Student: The target is large ribosomal subunit protein bL28: MARVCQITGKKTRTGNNVSHANNKTKRTFAPNIQKKRFFLSEENRWVTLKLSTKAIKTISSKGLSAVLEKATAAGYLKKY

The starting design is an antibody Fv: VH: EVQLQQSGPVLVKPGASVKISCKASGYTETFLIVHWVRQSNGKSLEWIGRIYPESGSTSYKHNFKDKASLTVDKSSSTAYMELHSLTSEDSAVYYCARNYPQYWGQGTTLTVSS VL: QAVVTQESALTTSPGETVTLTCRSSTGAVTEDHLANWVQEKPDHLFTGLIAGTDVRLPGVPARFSGSLIGDKAALTITGAQTEDEAIYFCALRYNSHRVFGGGTKLTVL

Predicted structure:
Amino acid sequence: MARVCQITGKKTRTGNNVSHANNKTKRTFAPNIQKKRFFLSEENRWVTLKLSTKAIKTISSKGLSAVLEKATAAGYLKKY
Amino acid sequence: EVQLQQSGPVLVKPGASVKISCKASGYTETFLIVHWVRQSNGKSLEWIGRIYPESGSTSYKHNFKDKASLTVDKSSSTAYMELHSLTSEDSAVYYCARNYPQYWGQGTTLTVSS
Amino acid sequence: QAVVTQESALTTSPGETVTLTCRSSTGAVTEDHLANWVQEKPDHLFTGLIAGTDVRLPGVPARFSGSLIGDKAALTITGAQTEDEAIYFCALRYNSHRVFGGGTKLTVL
Repeated sequence: MARVCQITGKKTRTGNNVSHANNKTKRTFAPNIQKKRFFLSEENRWVTLKLSTKAIKTISSKGLSAVLEKATAAGYLKKY
Repeated sequence: EVQLQQSGPVLVKPGASVKISCKASGYTETFLIVHWVRQSNGKSLEWIGRIYPESGSTSYKHNFKDKASLTVDKSSSTAYMELHSLTSEDSAVYYCARNYPQYWGQGTTLTVSS
Repeated sequence: QAVVTQESALTTSPGETVTLTCRSSTGAVTEDHLANWVQEKPDHLFTGLIAGTDVRLPGVPARFSGSLIGDKAALTITGAQTEDEAIYFCALRYNSHRVFGGGTKLTVL
């Protein structure tokens, strides 16, 4: 099953853009896609996302609310 | 194909409350965030608020905070907006929109007249 | 309160490129405003075109694109068609709510 970033839609498994990097990632999958909770202060609740490390940095720089709305508009995130 | 069916037109007197429904069909997945918007005099649109169906969490524009109450019935895939203490200034066409601005209901005309 | 301003009307011809703009009274429009574009056709038929500034929604023709140009959000129709004659609304996000512009009536002659 492919693991997909809910923020960017990027996949981190084989089958899309197979490369030599797949051999390097067989040890763990965690550095690219991980499950993390974020506090959405606008709604006073926690949101759980499966996302890449790059997406985590994007949330930090652009804000959780804006990132969630754009990801949902793009279709990568069904609900939050 | 996604379709949003809203309840029919409503004529009421000032001071009344009404409940407008927005039923989704054609969905095979969980509920999506529902936004509510109104259009007065066939011109400007006003965003009223949104509801996240899974948690029931709501967000309202502050001038609608005491005017509107948003709820959802997951079992029937129906979102509701109740409008309170109506005045003639609330006369408008009210729309639900799901999945951001992608899908819109057909509108519900509300007329508040003495 | 924020005011969102759009051209009231624009005229174009089939095949031409036309750009509609969306300005915020609070300053430059940025990615955080998550500009949405919505099309209204006769009989109150509303359809979403663009969300999140530049994301084309499913089923929307490729001639529609969203962007930031200068300090405004923009909807560009590259190669306008007669069926694109409609009213176009933008909406900008401020904190947790949205404000719509007054709409631009696009005529395609």

How does it sit on the target?

Tutor: Every structure and outcome here is computed rather than measured. HC and LC mark the binder's heavy and light chains, each numbered sequentially rather than by an antibody scheme.

The LC lies against a target helix. LC R93 and R98 form salt bridges with target E69, LC E31 and D54 pair with target K70, and LC L34 and V55 pack along the helix. HC R50 bridges target E43 and E69, while HC I33, Y52 and E54 meet the target's tail at K79 and Y80.

Student: What happens with HC L32D?

Tutor: HC L32, in CDR-H1, has no lasting target contact. The prediction is essentially unchanged, so the start remains the running best. Aspartate also finds no partner, which probably explains the indifference.

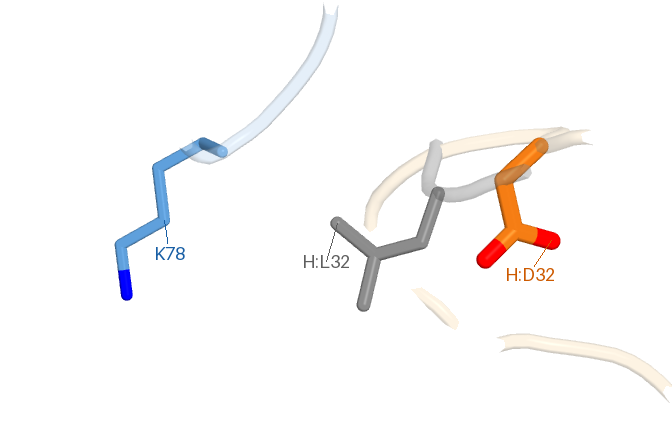
HC L32D is shown near target K78, with the old side chain gray, the new one orange and the target blue. In every panel, a dashed line is a polar contact in that particular model; the description keeps to bonds found in a majority of the models.

Student: And LC L34Y?

Tutor: LC L34, in CDR-L1, rests against target A66 and E69. The predicted effect is negative. The variant cannot be placed reliably on the target, so its contacts are unknown. A tyrosine ring may be too bulky this close to the helix.

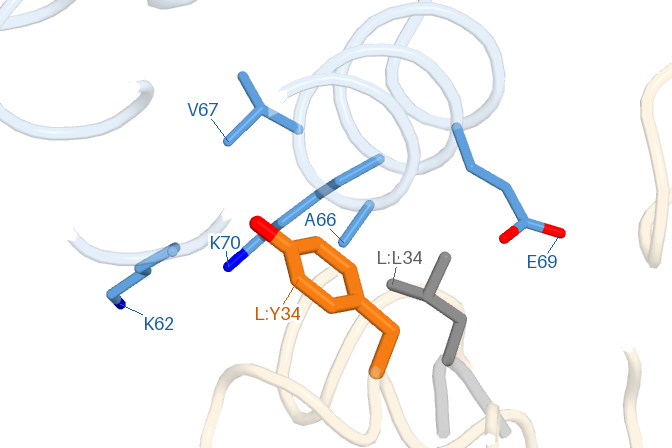
LC L34Y is shown with target A66, E69 and K70.

Student: What about LC R93N/R98S?

Tutor: Both CDR-L3 arginines pair with target E69, and LC R93 also hydrogen-bonds to target S65 and touches A66. The variant is disfavored by the calculation, and no dependable arrangement emerges. Removing positive charge around target E69 is a likely cause, though the two changes cannot be separated.

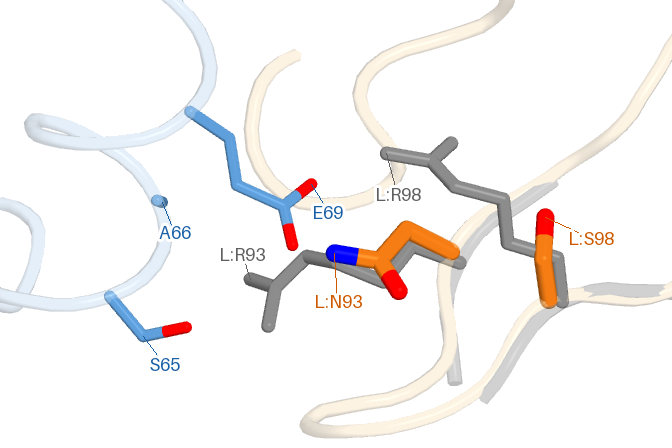
LC R93N/R98S is overlaid on the earlier pose beside target S65, A66 and E69.

Student: How does HC R50K fare?

Tutor: HC R50, in CDR-H2, forms salt bridges with target E43 and E69. The variant comes out level and is not kept. Lysine holds only the bridge to target E69, suggesting that the link to E43 is dispensable here.

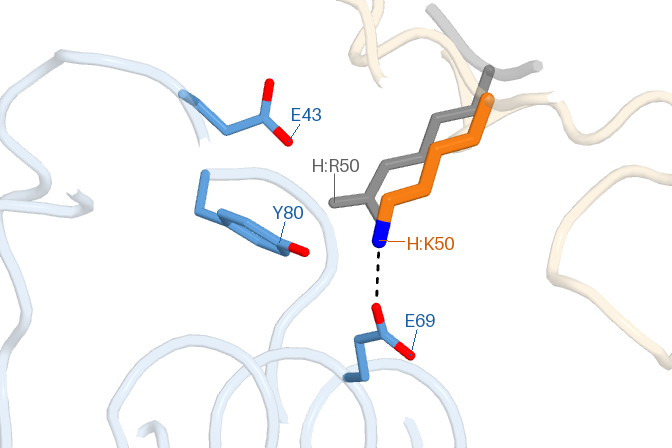
HC R50K appears with target E43, E69 and Y80.

Student: What does LC V55I/R93F do?

Tutor: LC V55, in CDR-L2, lies against target K70 and A74, while LC R93 engages target S65, A66 and E69. This pair comes out behind in the prediction, with its placement uncertain. Phenylalanine cannot supply arginine's salt bridge or hydrogen bond, which may be the cost, but the larger isoleucine could contribute too.

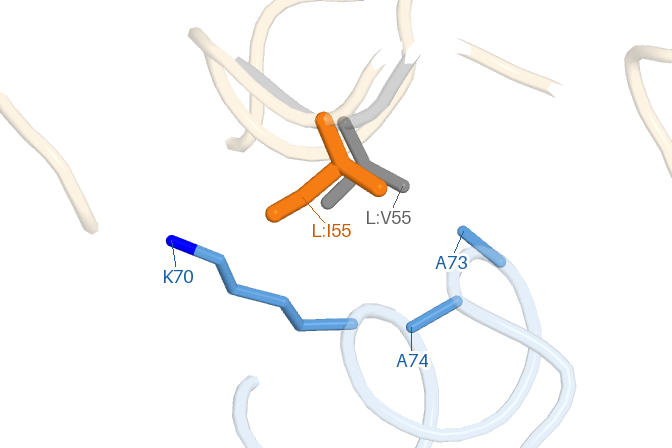
LC V55I is overlaid on the earlier pose beside target K70, A73 and A74.

Student: And LC D54E?

Tutor: LC D54, in CDR-L2, pairs with target K70. The predicted effect is neutral, so aspartate stays. Glutamate preserves the bridge, and elsewhere LC L57 meets target A73 while HC R50 loses its bridge to target E43. Either acid seems able to serve the lysine.

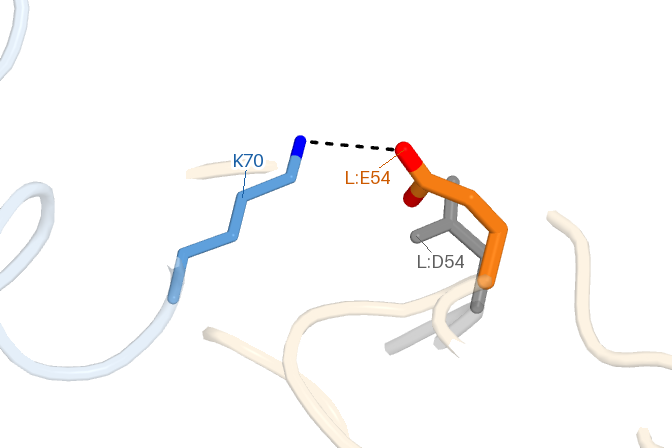
LC D54E is shown with target K70.

Student: What about LC G52Y?

Tutor: LC G52, also in CDR-L2, only grazes target K70. The calculation disfavors the change and gives no trustworthy pose. Glycine has no side chain, so it may allow a close approach to the helix that tyrosine blocks.

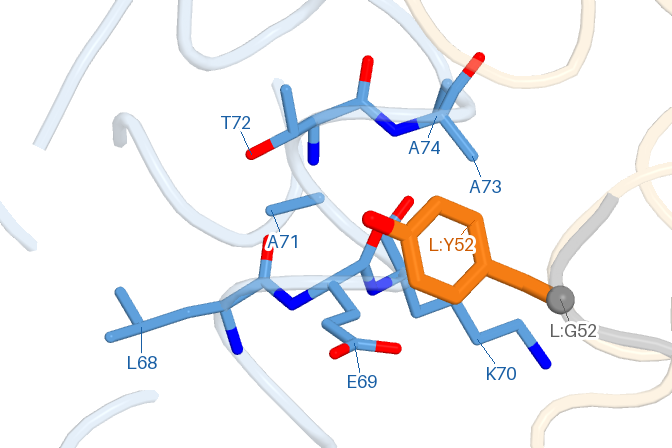
LC G52Y is overlaid on the earlier pose along target L68 through A74.

Student: How does LC D32R turn out?

Tutor: LC D32, in CDR-L1, makes faint contact with target K62 and A66. The predicted effect is positive, and this becomes the running best. Arginine lies against target K62 and hydrogen-bonds to the backbone of S61 and K62. Its length probably reaches a surface that aspartate mostly misses, and backbone carbonyls can accept its hydrogen bonds even beside a lysine.

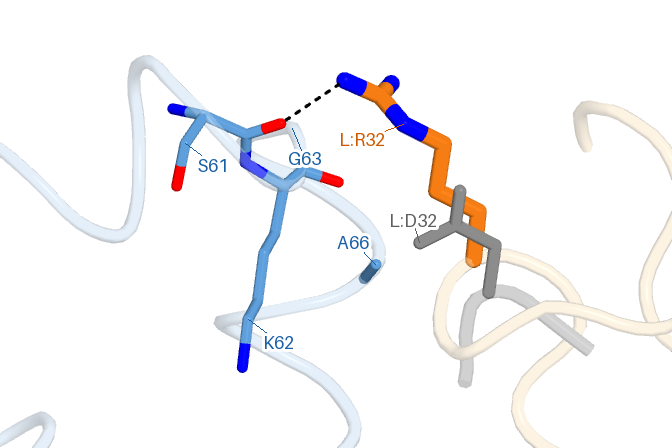
LC D32R appears with target S61, K62, G63 and A66.

Student: On that design, what does HC Y52W with LC L34F do?

Tutor: HC Y52, in CDR-H2, sits against target E43 and Y80, and LC L34 against target A66 and E69. The variant comes out behind in the prediction, without a settled placement. Both changes add bulk. The result echoes LC L34Y and suggests that rings fit poorly there, though tryptophan may share the blame.

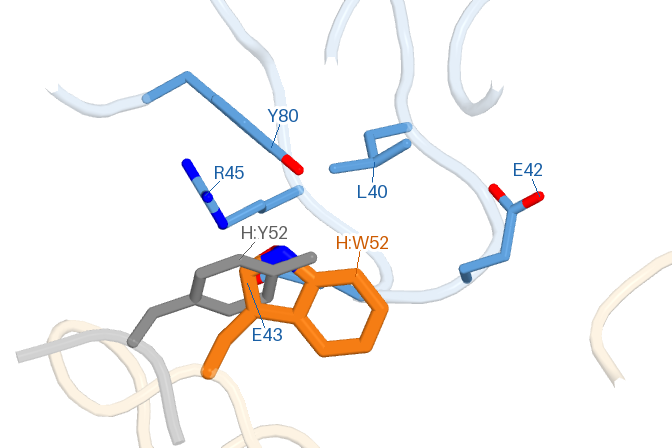
HC Y52W is shown with target E42, E43, R45 and Y80.

Student: And HC T30Q?

Tutor: HC T30, in CDR-H1, just brushes target K78. The calculation has no real preference, and threonine stays. Glutamine packs against target K78, and HC Y52 gains a hydrogen bond to the backbone of target Y80. These added contacts do not explain the flat result.

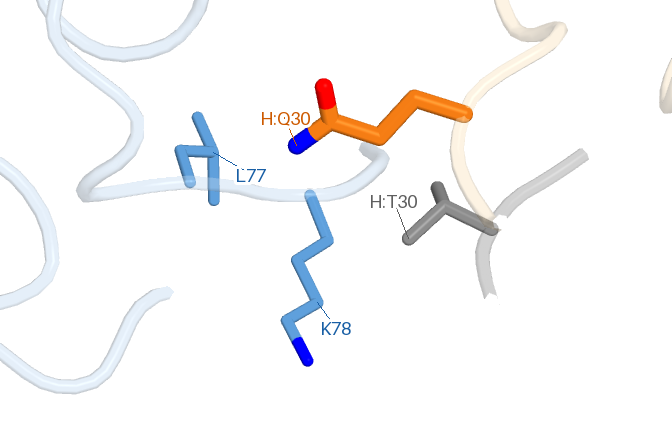
HC T30Q appears beside target L77 and K78.

Student: What about HC S57G with LC L34N?

Tutor: HC S57, in CDR-H2, now scarcely reaches target E43, while LC L34 still rests on target A66 and E69. The prediction is about the same, and neither change is kept. Glycine makes no lasting contact, while asparagine touches target A66 and hydrogen-bonds to E69. A compact polar residue appears to be tolerated against the helix.

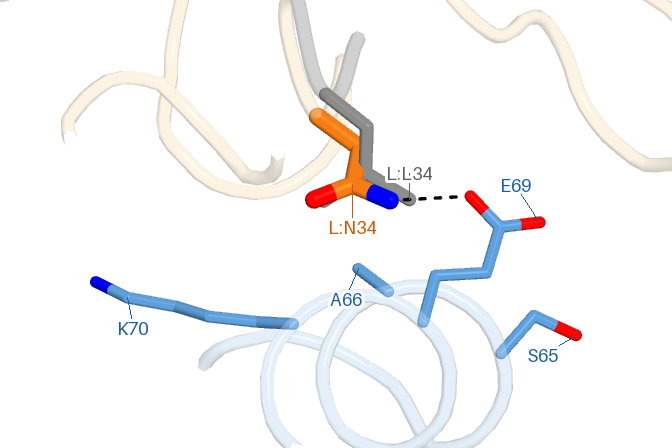
LC L34N is shown with target S65, A66, E69 and K70.

Student: How does HC N99Y with LC R93K fare?

Tutor: HC N99, in CDR-H3, lightly touches target T72. LC R93 now bridges target E42 and E69 and hydrogen-bonds to S65. The pair is favored by the calculation and becomes the running best. Lysine keeps those interactions, and tyrosine only skims target E69. Elsewhere, HC L32 gains packing with target T72 and Y80, and HC I33 with target E69. The HC may be settling closer, but neither change can be credited alone.

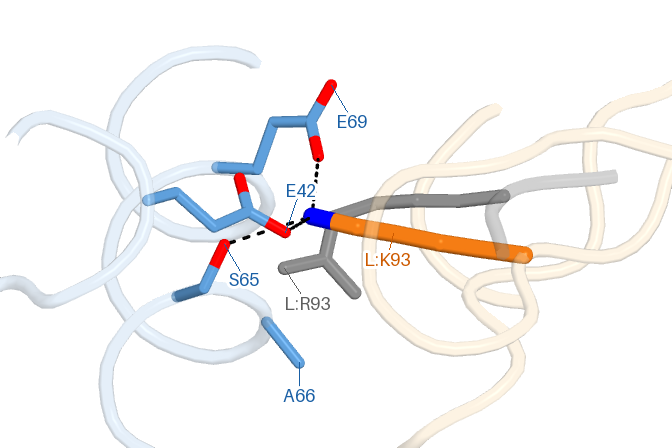
LC R93K appears with target E42, S65, A66 and E69.

Student: What happens with LC H33R/V55F?

Tutor: LC H33, in CDR-L1, has no regular partner, whereas LC V55 nestles against target K70, A73 and A74. The predicted effect is strongly negative, and the pose is unresolved. Phenylalanine may overfill the spot beside the target's alanines, although the added arginine could also disturb its own loop.

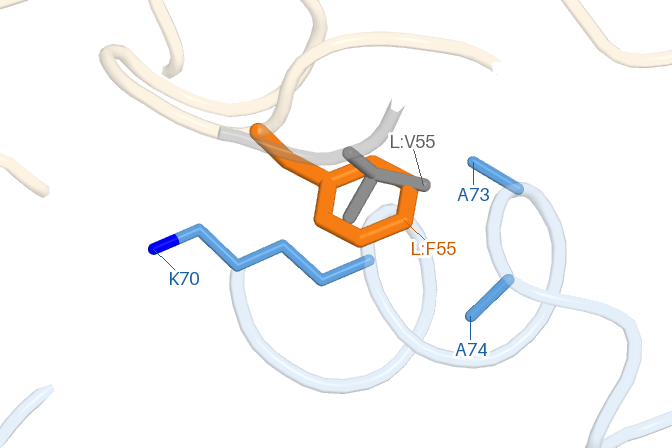
LC V55F is shown with target K70, A73 and A74.

Student: And HC Y52R with LC L34N?

Tutor: HC Y52 now hydrogen-bonds to target E42 and leans on E43, and LC L34 contacts target A66 and E69. This variant comes out ahead in the prediction and becomes the running best.

Arginine packs against target E43 and Y80, forming a salt bridge with the former and a hydrogen bond with the latter, despite the like charge of target R45 nearby. Asparagine hydrogen-bonds to the backbone of target A66 and touches E69. Elsewhere, HC R50 bridges to target E43, HC E54 bridges to target K79, and LC S96 meets target E42. Contacts are lost between HC L32 and target Y80, HC I33 and target E69, and HC S55 and target E43.

Since LC L34N appears earlier in a neutral pair, arginine's match to the acidic loop is a plausible driver, but no variant isolates it.

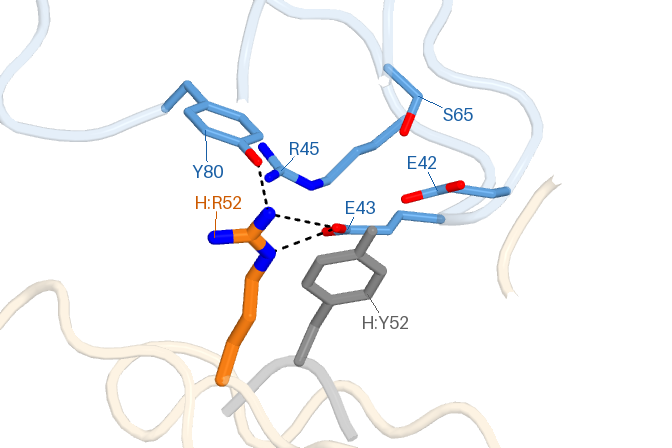
HC Y52R appears with target E42, E43, R45 and Y80.

Student: What does LC R32K do?

Tutor: LC R32 now hydrogen-bonds to the backbone of target S60 and S61 and lies along K62. The predicted effect is neutral, so arginine stays. Lysine keeps the packing without the hydrogen bonds, and HC L32 regains target Y80. The earlier gain from LC D32R may therefore owe more to length, or to replacing the negative charge, than to those bonds.

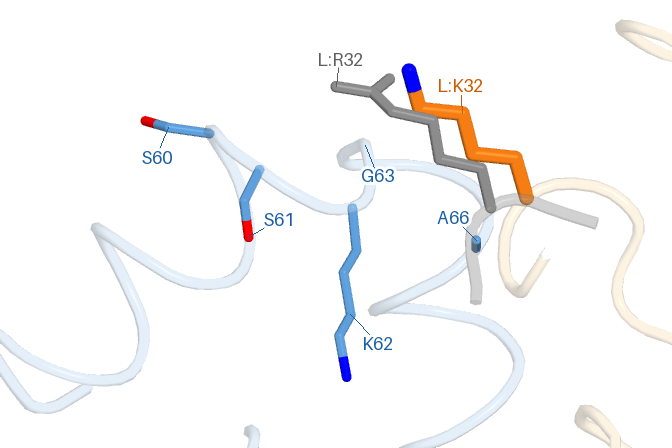
LC R32K is shown with target S60, S61 and K62.

Student: What about HC I33F?

Tutor: HC I33, in CDR-H1, has only a glancing contact with target Y80 at this stage. The calculation favors the change, making it the running best. Phenylalanine packs against target E43, and LC K93 gains packing with target S65. The ring probably fills space beside the acidic loop that isoleucine leaves open.

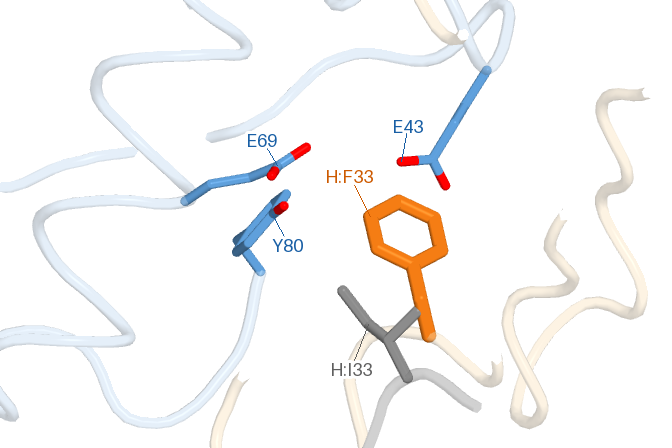
HC I33F appears with target E43, E69 and Y80.

Student: And HC Y100R?

Tutor: HC Y100, in CDR-H3, hydrogen-bonds to target E69 and covers E69 and A73. The variant comes out behind in the prediction. Arginine instead lies against target T72 and A73 and hydrogen-bonds to their backbone, while LC K93 loses its packing with target S65. Despite its charge, arginine does not pair with target E69, so losing tyrosine's fit there is the likely cost.

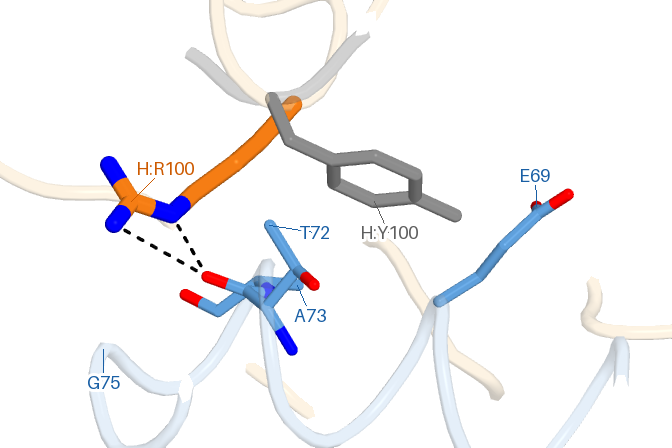
HC Y100R is shown with target E69, T72 and A73.

Student: Which design is best overall?

Tutor: It carries HC I33F/Y52R/N99Y and LC D32R/L34N/R93K: VH: EVQLQQSGPVLVKPGASVKISCKASGYTETFLFVHWVRQSNGKSLEWIGRIRPESGSTSYKHNFKDKASLTVDKSSSTAYMELHSLTSEDSAVYYCARYYPQYWGQGTTLTVSS VL: QAVVTQESALTTSPGETVTLTCRSSTGAVTERHNANWVQEKPDHLFTGLIAGTDVRLPGVPARFSGSLIGDKAALTITGAQTEDEAIYFCALKYNSHRVFGGGTKLTVL

It comes out far ahead of the start in the prediction, although confidence in its modelled interface is moderate.

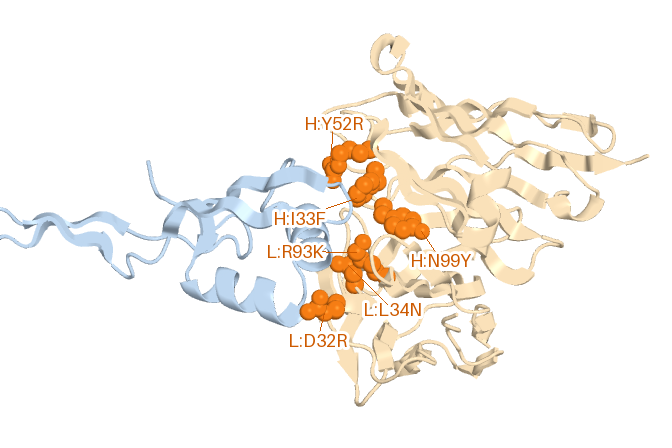
The whole final complex is shown with the target pale blue, the binder pale orange and side chains that differ from the start as orange spheres.

Student: So what does this target want from a binder?

Tutor: The predictions favor positive side chains facing the target's glutamates: HC R50 and LC K93 at target E42, HC R52 at target E43, and LC K93 and R98 at target E69. They pair target K70 with acids at LC 31 and 54, with aspartate or glutamate serving at the latter. They also favor a long basic residue at LC 32 against target K62, phenylalanine at HC 33 against target E43, and tyrosine at HC 100 over target E69 and A73.

Where the LC meets the helix, they favor compact residues: leucine or asparagine at LC 34, glycine at LC 52 and valine at LC 55. They disfavor aromatic rings at those positions and loss of positive charge at LC 93 and 98, although the evidence for LC 55, 93 and 98 comes only from paired changes. They also disfavor trading HC Y100 for arginine, so a nearby target acid is not by itself a reason to add positive charge.